Biochemist: The target is an IS200/IS605 family transposase from Cyanophyceae: MAKLRSGSHVVFSIHLHIVFVTKYRRKVFTAEMIEDMKEVFDRVLVANSSALEDCNGEADHVHLLIDLHPDNNISDLVASLKSASSRILREKYKPIIDQYYWGKAKLWHDSKCIVSCGGAPLETVKQYIQNQSGGRS

The starting minibinder is: DSEEAMLVRIMLRGLPKSERSIKRQLARTRRRMREEGASAALKARERMLIQIIAELKIIYRALSQ

Predicted starting complex, target first:
Amino acid sequence: MAKLRSGSHVVFSIHLHIVFVTKYRRKVFTAEMIEDMKEVFDRVLVANSSALEDCNGEADHVHLLIDLHPDNNISDLVASLKSASSRILREKYKPIIDQYYWGKAKLWHDSKCIVSCGGAPLETVKQYIQNQSGGRS
Amino acid sequence: DSEEAMLVRIMLRGLPKSERSIKRQLARTRRRMREEGASAALKARERMLIQIIAELKIIYRALSQ
């Protein structure tokens, strides 16, 4: 079930499984676009002390698996991932993107799916470790 | 909700792809451990990848019910 490690090792282990879908589910992404997005996602995640462990996609969505640093606000991180990927695709693939999204239309659907597997909530793990340290002096 | 169902279906399609990718990463990590020695960093990565595979299976089962 949940694996907590105390003492000399990892105190947290948080993996998020995220799906982003194109606005109106338009089939806009090529394999080249998906590879460019992987590089952008990786850069954003590294800048936030996190990691991209896997990314796959089809013409209308991407699926990310990330190792999340618990200091991040998940909503802000997701917004950064969407914003950065949209910006790069619109810069590099403007003629193609413009065929699907005119003017200021959004690339990504407003909704997203975020799933995390069970395990001790981060708050519980921090409290448990603090109590053990405070109780022993 | 029709939007929620759509997102769950897309997630379910992607989970097996992620599992295959993570299994390939695990195999590469284990090769490095055999060839370069099992450093603390490689052992930690192996444990993380094993955990992710278990999580993918749990998530898949939960979402397909």

Structural biologist: All structures and outcomes here are computed predictions, with no experimental check.

Biochemist: Could you help me understand how the binder mutation R47T affects recognition of the target?

Structural biologist: Predicted recognition suffers. Neither arginine nor threonine at this helix 2 position keeps in touch with the target. Binder L15 loses its contact with target H63, but the link to the mutation is unclear. R47 stays.

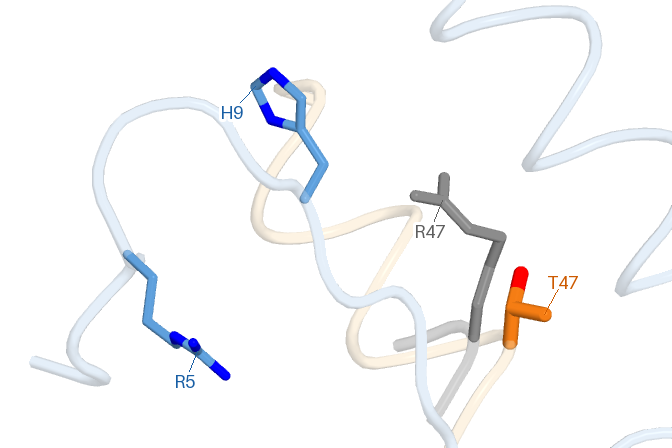
R47T, with the old side chain in gray, the new one in orange, and target R5 and H9 in blue. Each close-up shows one of several predicted models, with close polar atoms joined by dashes; the text follows the consensus of the predictions, so the two can differ.

Biochemist: Which direction does binding move with M11Q?

Structural biologist: Sharply downward, in the prediction. From helix 1, the methionine nestles among target strand residues H17, I18, V19, H63, C113 and V115. With glutamine, the binder cannot be placed reliably. A polar amide probably suits this largely nonpolar patch poorly, and M11 is kept.

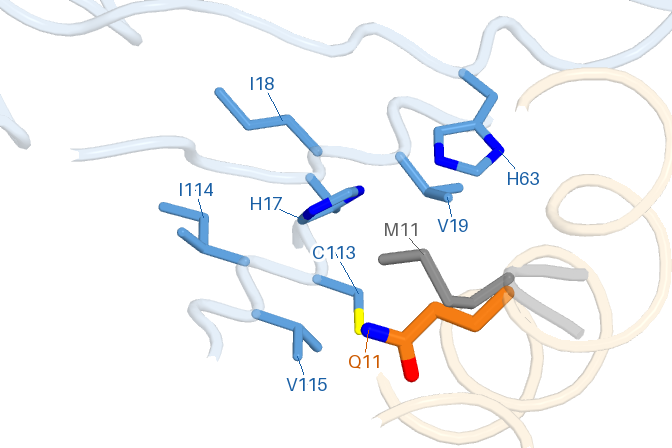
M11Q laid onto the earlier design's pose, with target H17, V19, H63, C113 and V115.

Biochemist: What consequence does Q51L have for binding?

Structural biologist: Binding is predicted to weaken. The glutamine, in helix 2, forms a hydrogen bond with target S13. Leucine's side chain cannot do that and finds no lasting contact in exchange, which suggests a polar group is more useful here. The starting sequence remains the best design so far.

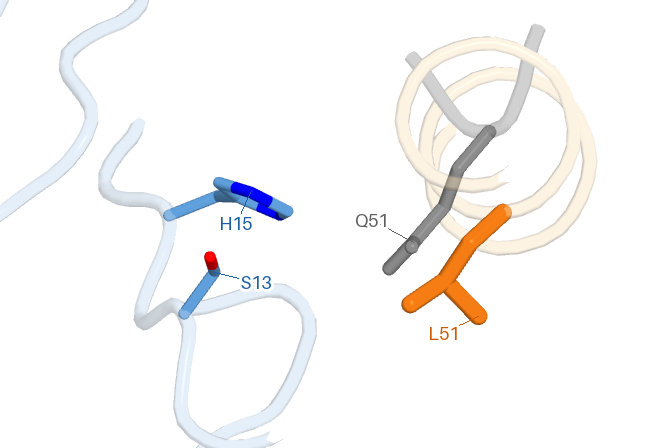
Q51L with target S13 and H15.

Biochemist: Does I59L strengthen or weaken the complex?

Structural biologist: It greatly strengthens the modelled complex. In helix 2, isoleucine lies against target H17, V115 and C117, while leucine lies against H17 and V115. Binder Q51 also loses its bond to target S13, and binder I52 its contact with target L65, so the contacts alone don't explain the gain. Leucine branches farther from the backbone, which may suit both the helix and this surface. This variant becomes the best design so far.

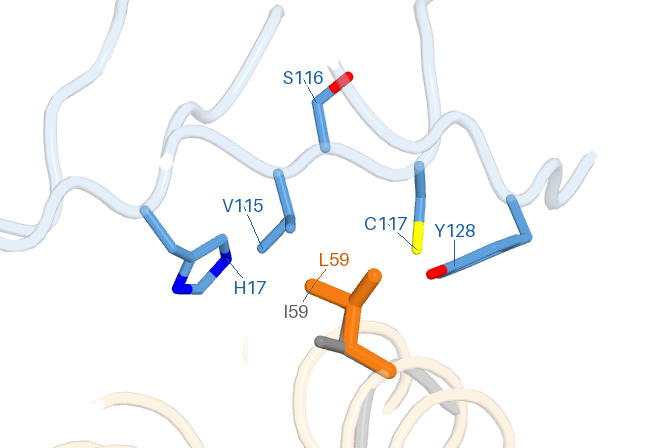
I59L, the old binder laid onto the new pose, with target H17, V115 and C117.

Biochemist: With L59 in place, how does G14S affect recognition?

Structural biologist: Predicted recognition looks essentially the same. The helix 1 glycine only grazes target N56 and H63. Serine rests against H63 and makes a backbone hydrogen bond to N56, and binder S18 gains a bond to target H63. Binder E3, M11 and L15 lose contacts with target H109, C113 and H63, respectively, perhaps offsetting those gains. G14 stays.

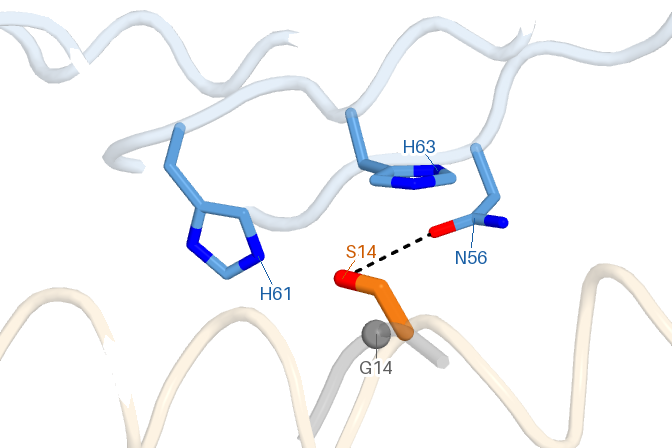
G14S with target N56, H61 and H63.

Biochemist: Which way does binding go with S21N?

Structural biologist: It stays flat in the prediction. Both small polar side chains hydrogen-bond from helix 1 to target D54, so they seem to do the same job. Asparagine also leans against that aspartate, while binder E3 loses its bond to target H109. The mutation isn't carried forward.

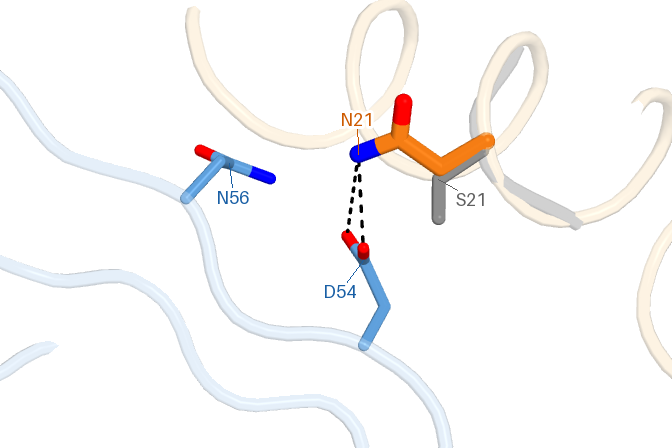
S21N, the old binder laid onto the new pose, with target D54 and N56.

Biochemist: What does S21R do to binding?

Structural biologist: Computed binding becomes weaker. Arginine replaces the hydrogen bond with a salt bridge to target D54 and lies along D54 and N56. Binder I52 regains target L65, but helix 1 loses the links from its R13, L15 and S18 to target E58, H17 and N56, respectively. The long side chain may cost its neighbours more than its charge earns. S21 stays.

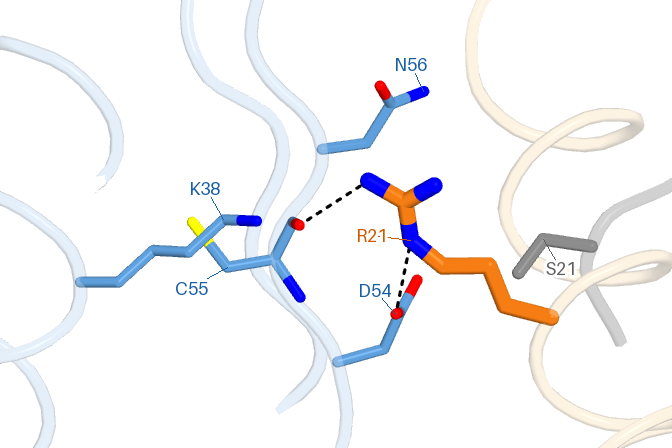
S21R with target K38, D54, C55 and N56.

Biochemist: Is the complex stronger or weaker with L59V?

Structural biologist: Weaker, as modelled. Valine keeps target V115 but no longer reaches H17. It is shorter than leucine and, like isoleucine, branches next to the backbone, so both reach and shape probably matter. L59 is retained.

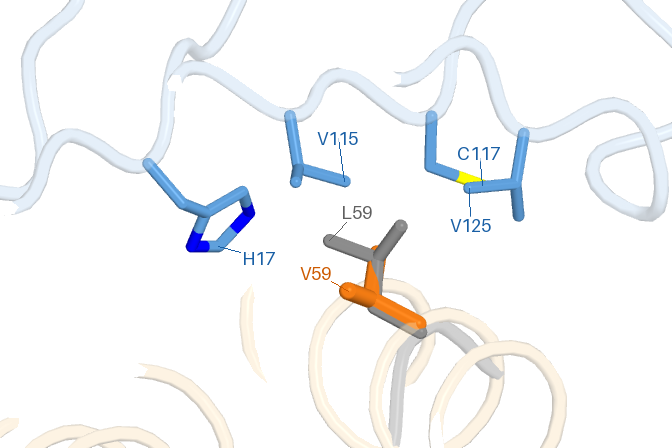
L59V, the old binder laid onto the new pose, with target H17, V115 and C117.

Biochemist: How well does the binder recognise the target with L15Y?

Structural biologist: Predicted recognition suffers badly. Leucine and tyrosine both sit against target H17 and H63 from helix 1, so the contacts offer no explanation. The larger, stiffer ring may fit poorly beside those histidines. L15 stays.

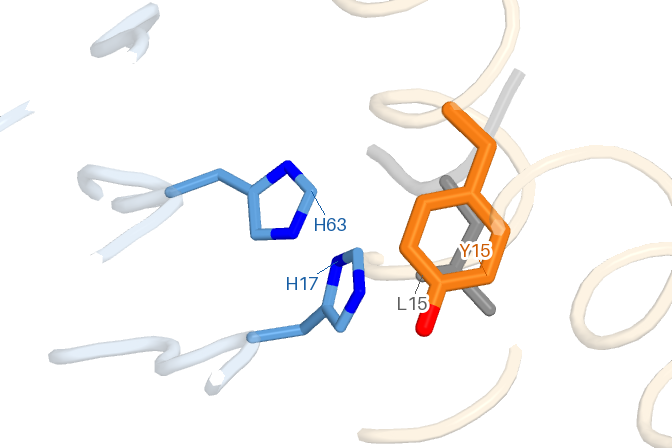
L15Y with target H17 and H63.

Biochemist: In which direction does L7Y move binding?

Structural biologist: Upward, by the prediction. In the best design so far, this helix 1 leucine touches only target C113. Tyrosine spreads across target V19, K112 and C113 and hydrogen-bonds to S111. A broad ring with a polar tip plausibly suits this meeting of strand and loop, outweighing the contacts that binder E3, M11 and L15 lose with target H109, C113 and H17. The best design so far is now L7Y+I59L.

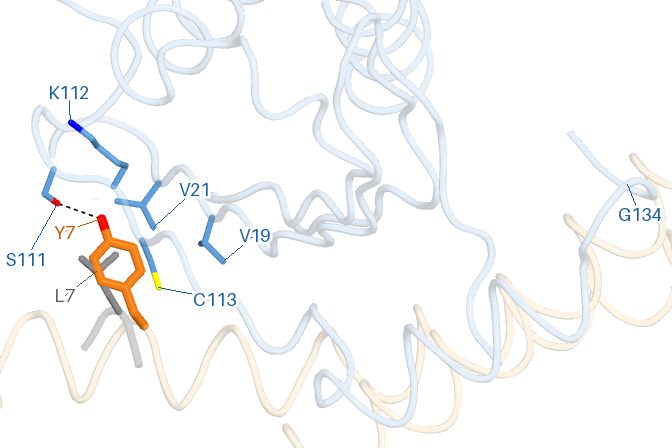
L7Y with target V19, S111, K112 and C113.

Biochemist: What is the consequence of Y7K?

Structural biologist: Binding is expected to become much weaker. Lysine keeps only target C113, giving up V19, K112 and the bond to S111. Binder M6 also loses target V21, although binder E55 and L56 pick up target G118 and H17. A slim, charged chain probably cannot cover the patch as a ring does, and target K112 may repel it. Y7 is kept.

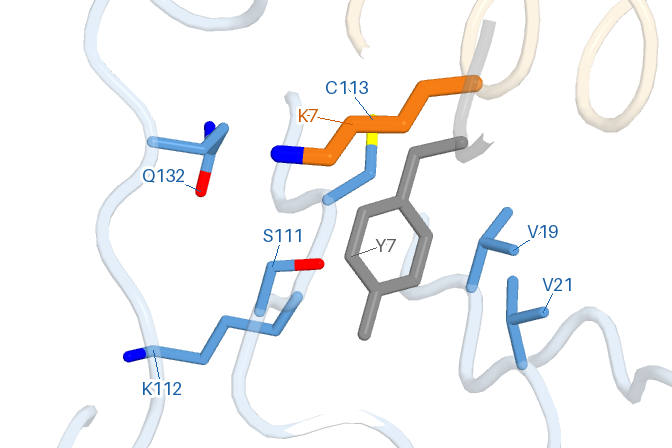
Y7K with target V19, V21, S111, K112 and C113.

Biochemist: Does M11F strengthen or weaken the complex?

Structural biologist: It weakens the predicted complex. Phenylalanine keeps methionine's contacts with target H17, V19, H63 and V115 and adds C113, while binder A62 meets target L122. Touching more need not mean fitting better: flexible methionine may follow this surface more closely than a rigid ring can. M11 stays.

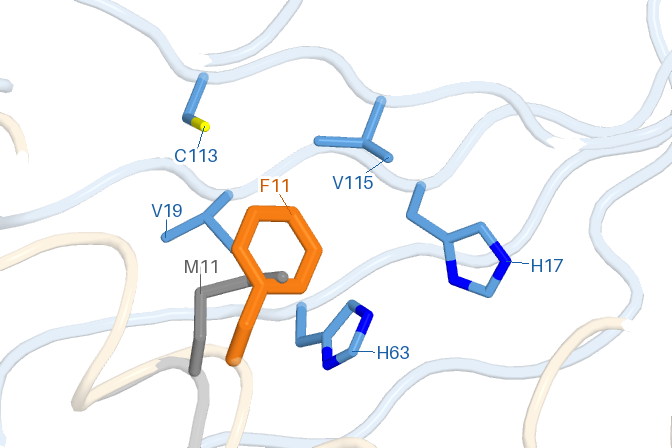
M11F with target H17, V19, H63, C113 and V115.

Biochemist: What effect does Q51L have on recognition now that Y7 and L59 are present?

Structural biologist: Modelled recognition suffers. Here glutamine rests against target A2, whereas leucine touches target V125. The bond to target S13 is already absent, so its loss cannot explain both Q51L results. The position may simply favor a polar residue, and Q51 is retained.

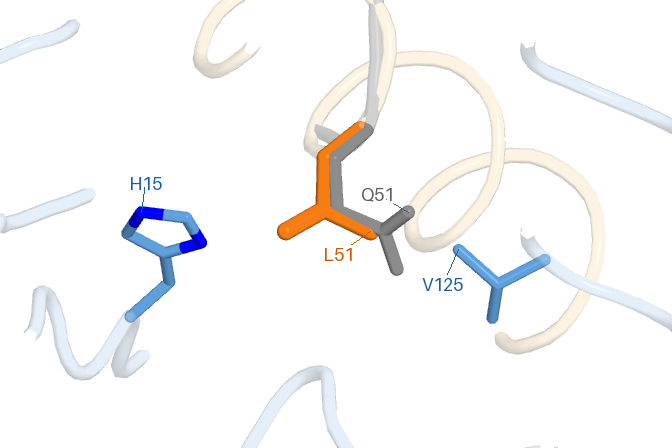
Q51L, the old binder laid onto the new pose, with target H15 and V125.

Biochemist: Where does binding move with A40T?

Structural biologist: Nowhere much, according to the prediction. Neither residue at this helix 2 position makes a persistent contact with the target, which fits the lack of effect. A40 stays.

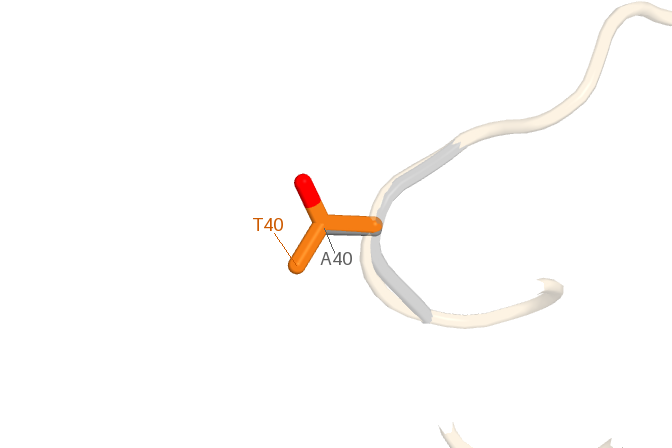
A40T, the old binder laid onto the new pose, with no target residue close enough to draw.

Biochemist: What follows for binding from S39Y?

Structural biologist: Predicted binding becomes far weaker. Neither serine nor tyrosine engages the target, so contacts don't account for it. The position lies in the loop between the binder's helices, where a bulky ring might disturb the turn that aligns them. S39 is kept.

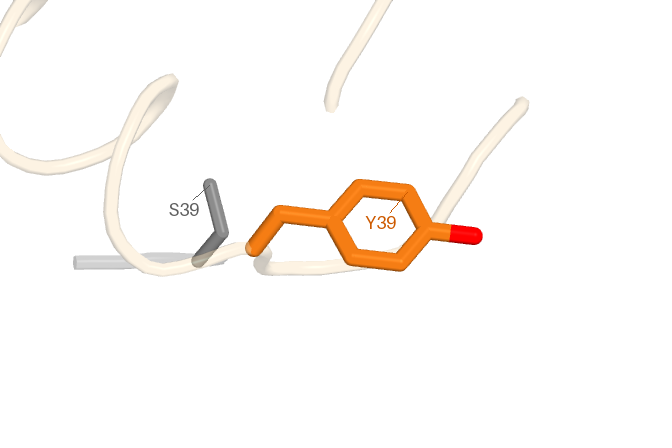
S39Y, with no target residue near enough to show.

Biochemist: Does R45K make the complex stronger or weaker?

Structural biologist: Neither, as computed. The helix 2 arginine forms a salt bridge with target E53. Lysine has no stable partner, while binder M48 settles against E53. The bridge is apparently dispensable, or the new contact compensates. R45 stays.

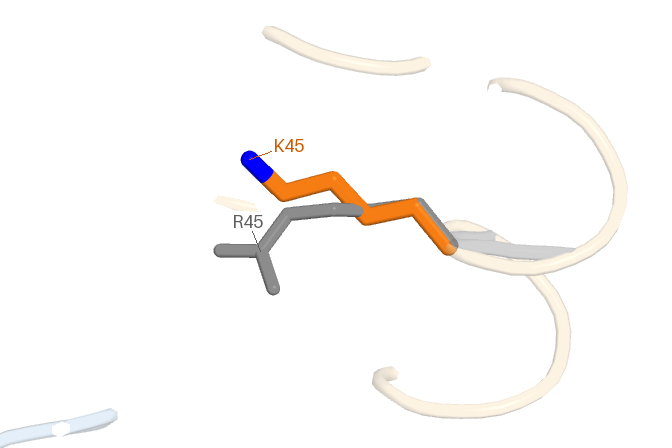
R45K, the old binder laid onto the new pose, with no target residue close enough to draw.

Biochemist: Can you explain the effect of M48K on recognition?

Structural biologist: It looks essentially the same in the prediction. The helix 2 methionine just brushes target H15, E53 and D67, whereas lysine forms salt bridges with E53 and D67. Binder E4, I52 and I58 also gain contacts with target I129, E53 and L122. Pairing charges means stripping water from them, which may cancel the benefit. M48 is retained.

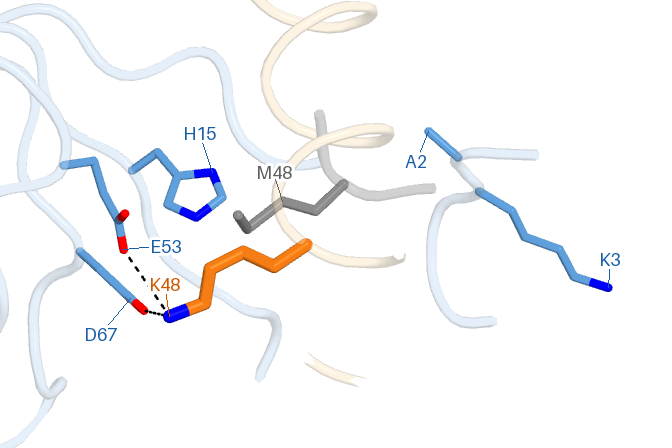
M48K with target H15, E53 and D67.

Biochemist: Which design ranks best overall?

Structural biologist: L7Y+I59L, which is predicted to bind far better than the start and has a confidently modelled interface. Its sequence is: DSEEAMYVRIMLRGLPKSERSIKRQLARTRRRMREEGASAALKARERMLIQIIAELKILYRALSQ

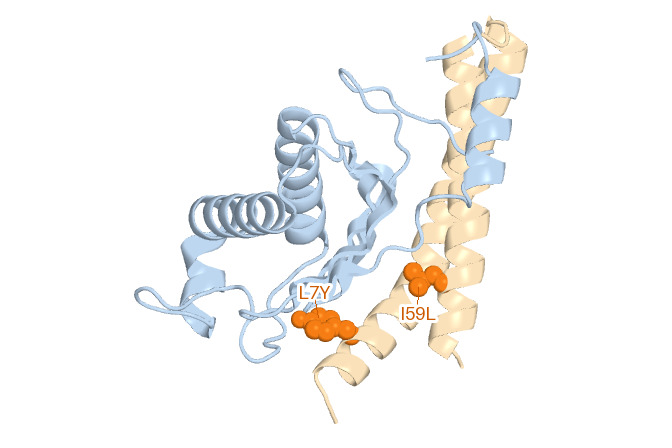
The whole final complex, with the target in pale blue, the binder in pale orange, and binder Y7 and L59 as orange spheres.

Biochemist: So what does this target want from a binder?

Structural biologist: The predictions favor well-fitted nonpolar side chains over the target's strands around H17, V19, H63 and V115. On the binder, that means flexible methionine at 11 and leucines at 15 and 59. Tyrosine at 7 extends the cover toward target K112 and C113 and bonds to S111.

Beside that core, the modelled interface is polar. Binder R13 and K17 pair with target E58, and binder S18 and S21 bond to target D54. Binder position 21 accepts serine or asparagine, and 51 prefers glutamine to leucine. Gaining or losing salt bridges around target E53 makes little predicted difference.

In the binder, the predictions disfavor glutamine at 11, lysine at 7, aromatic rings at 11 or 15, isoleucine or valine at 59, and arginine at 21. They also favor keeping S39 and R47, even though neither holds on to the target directly.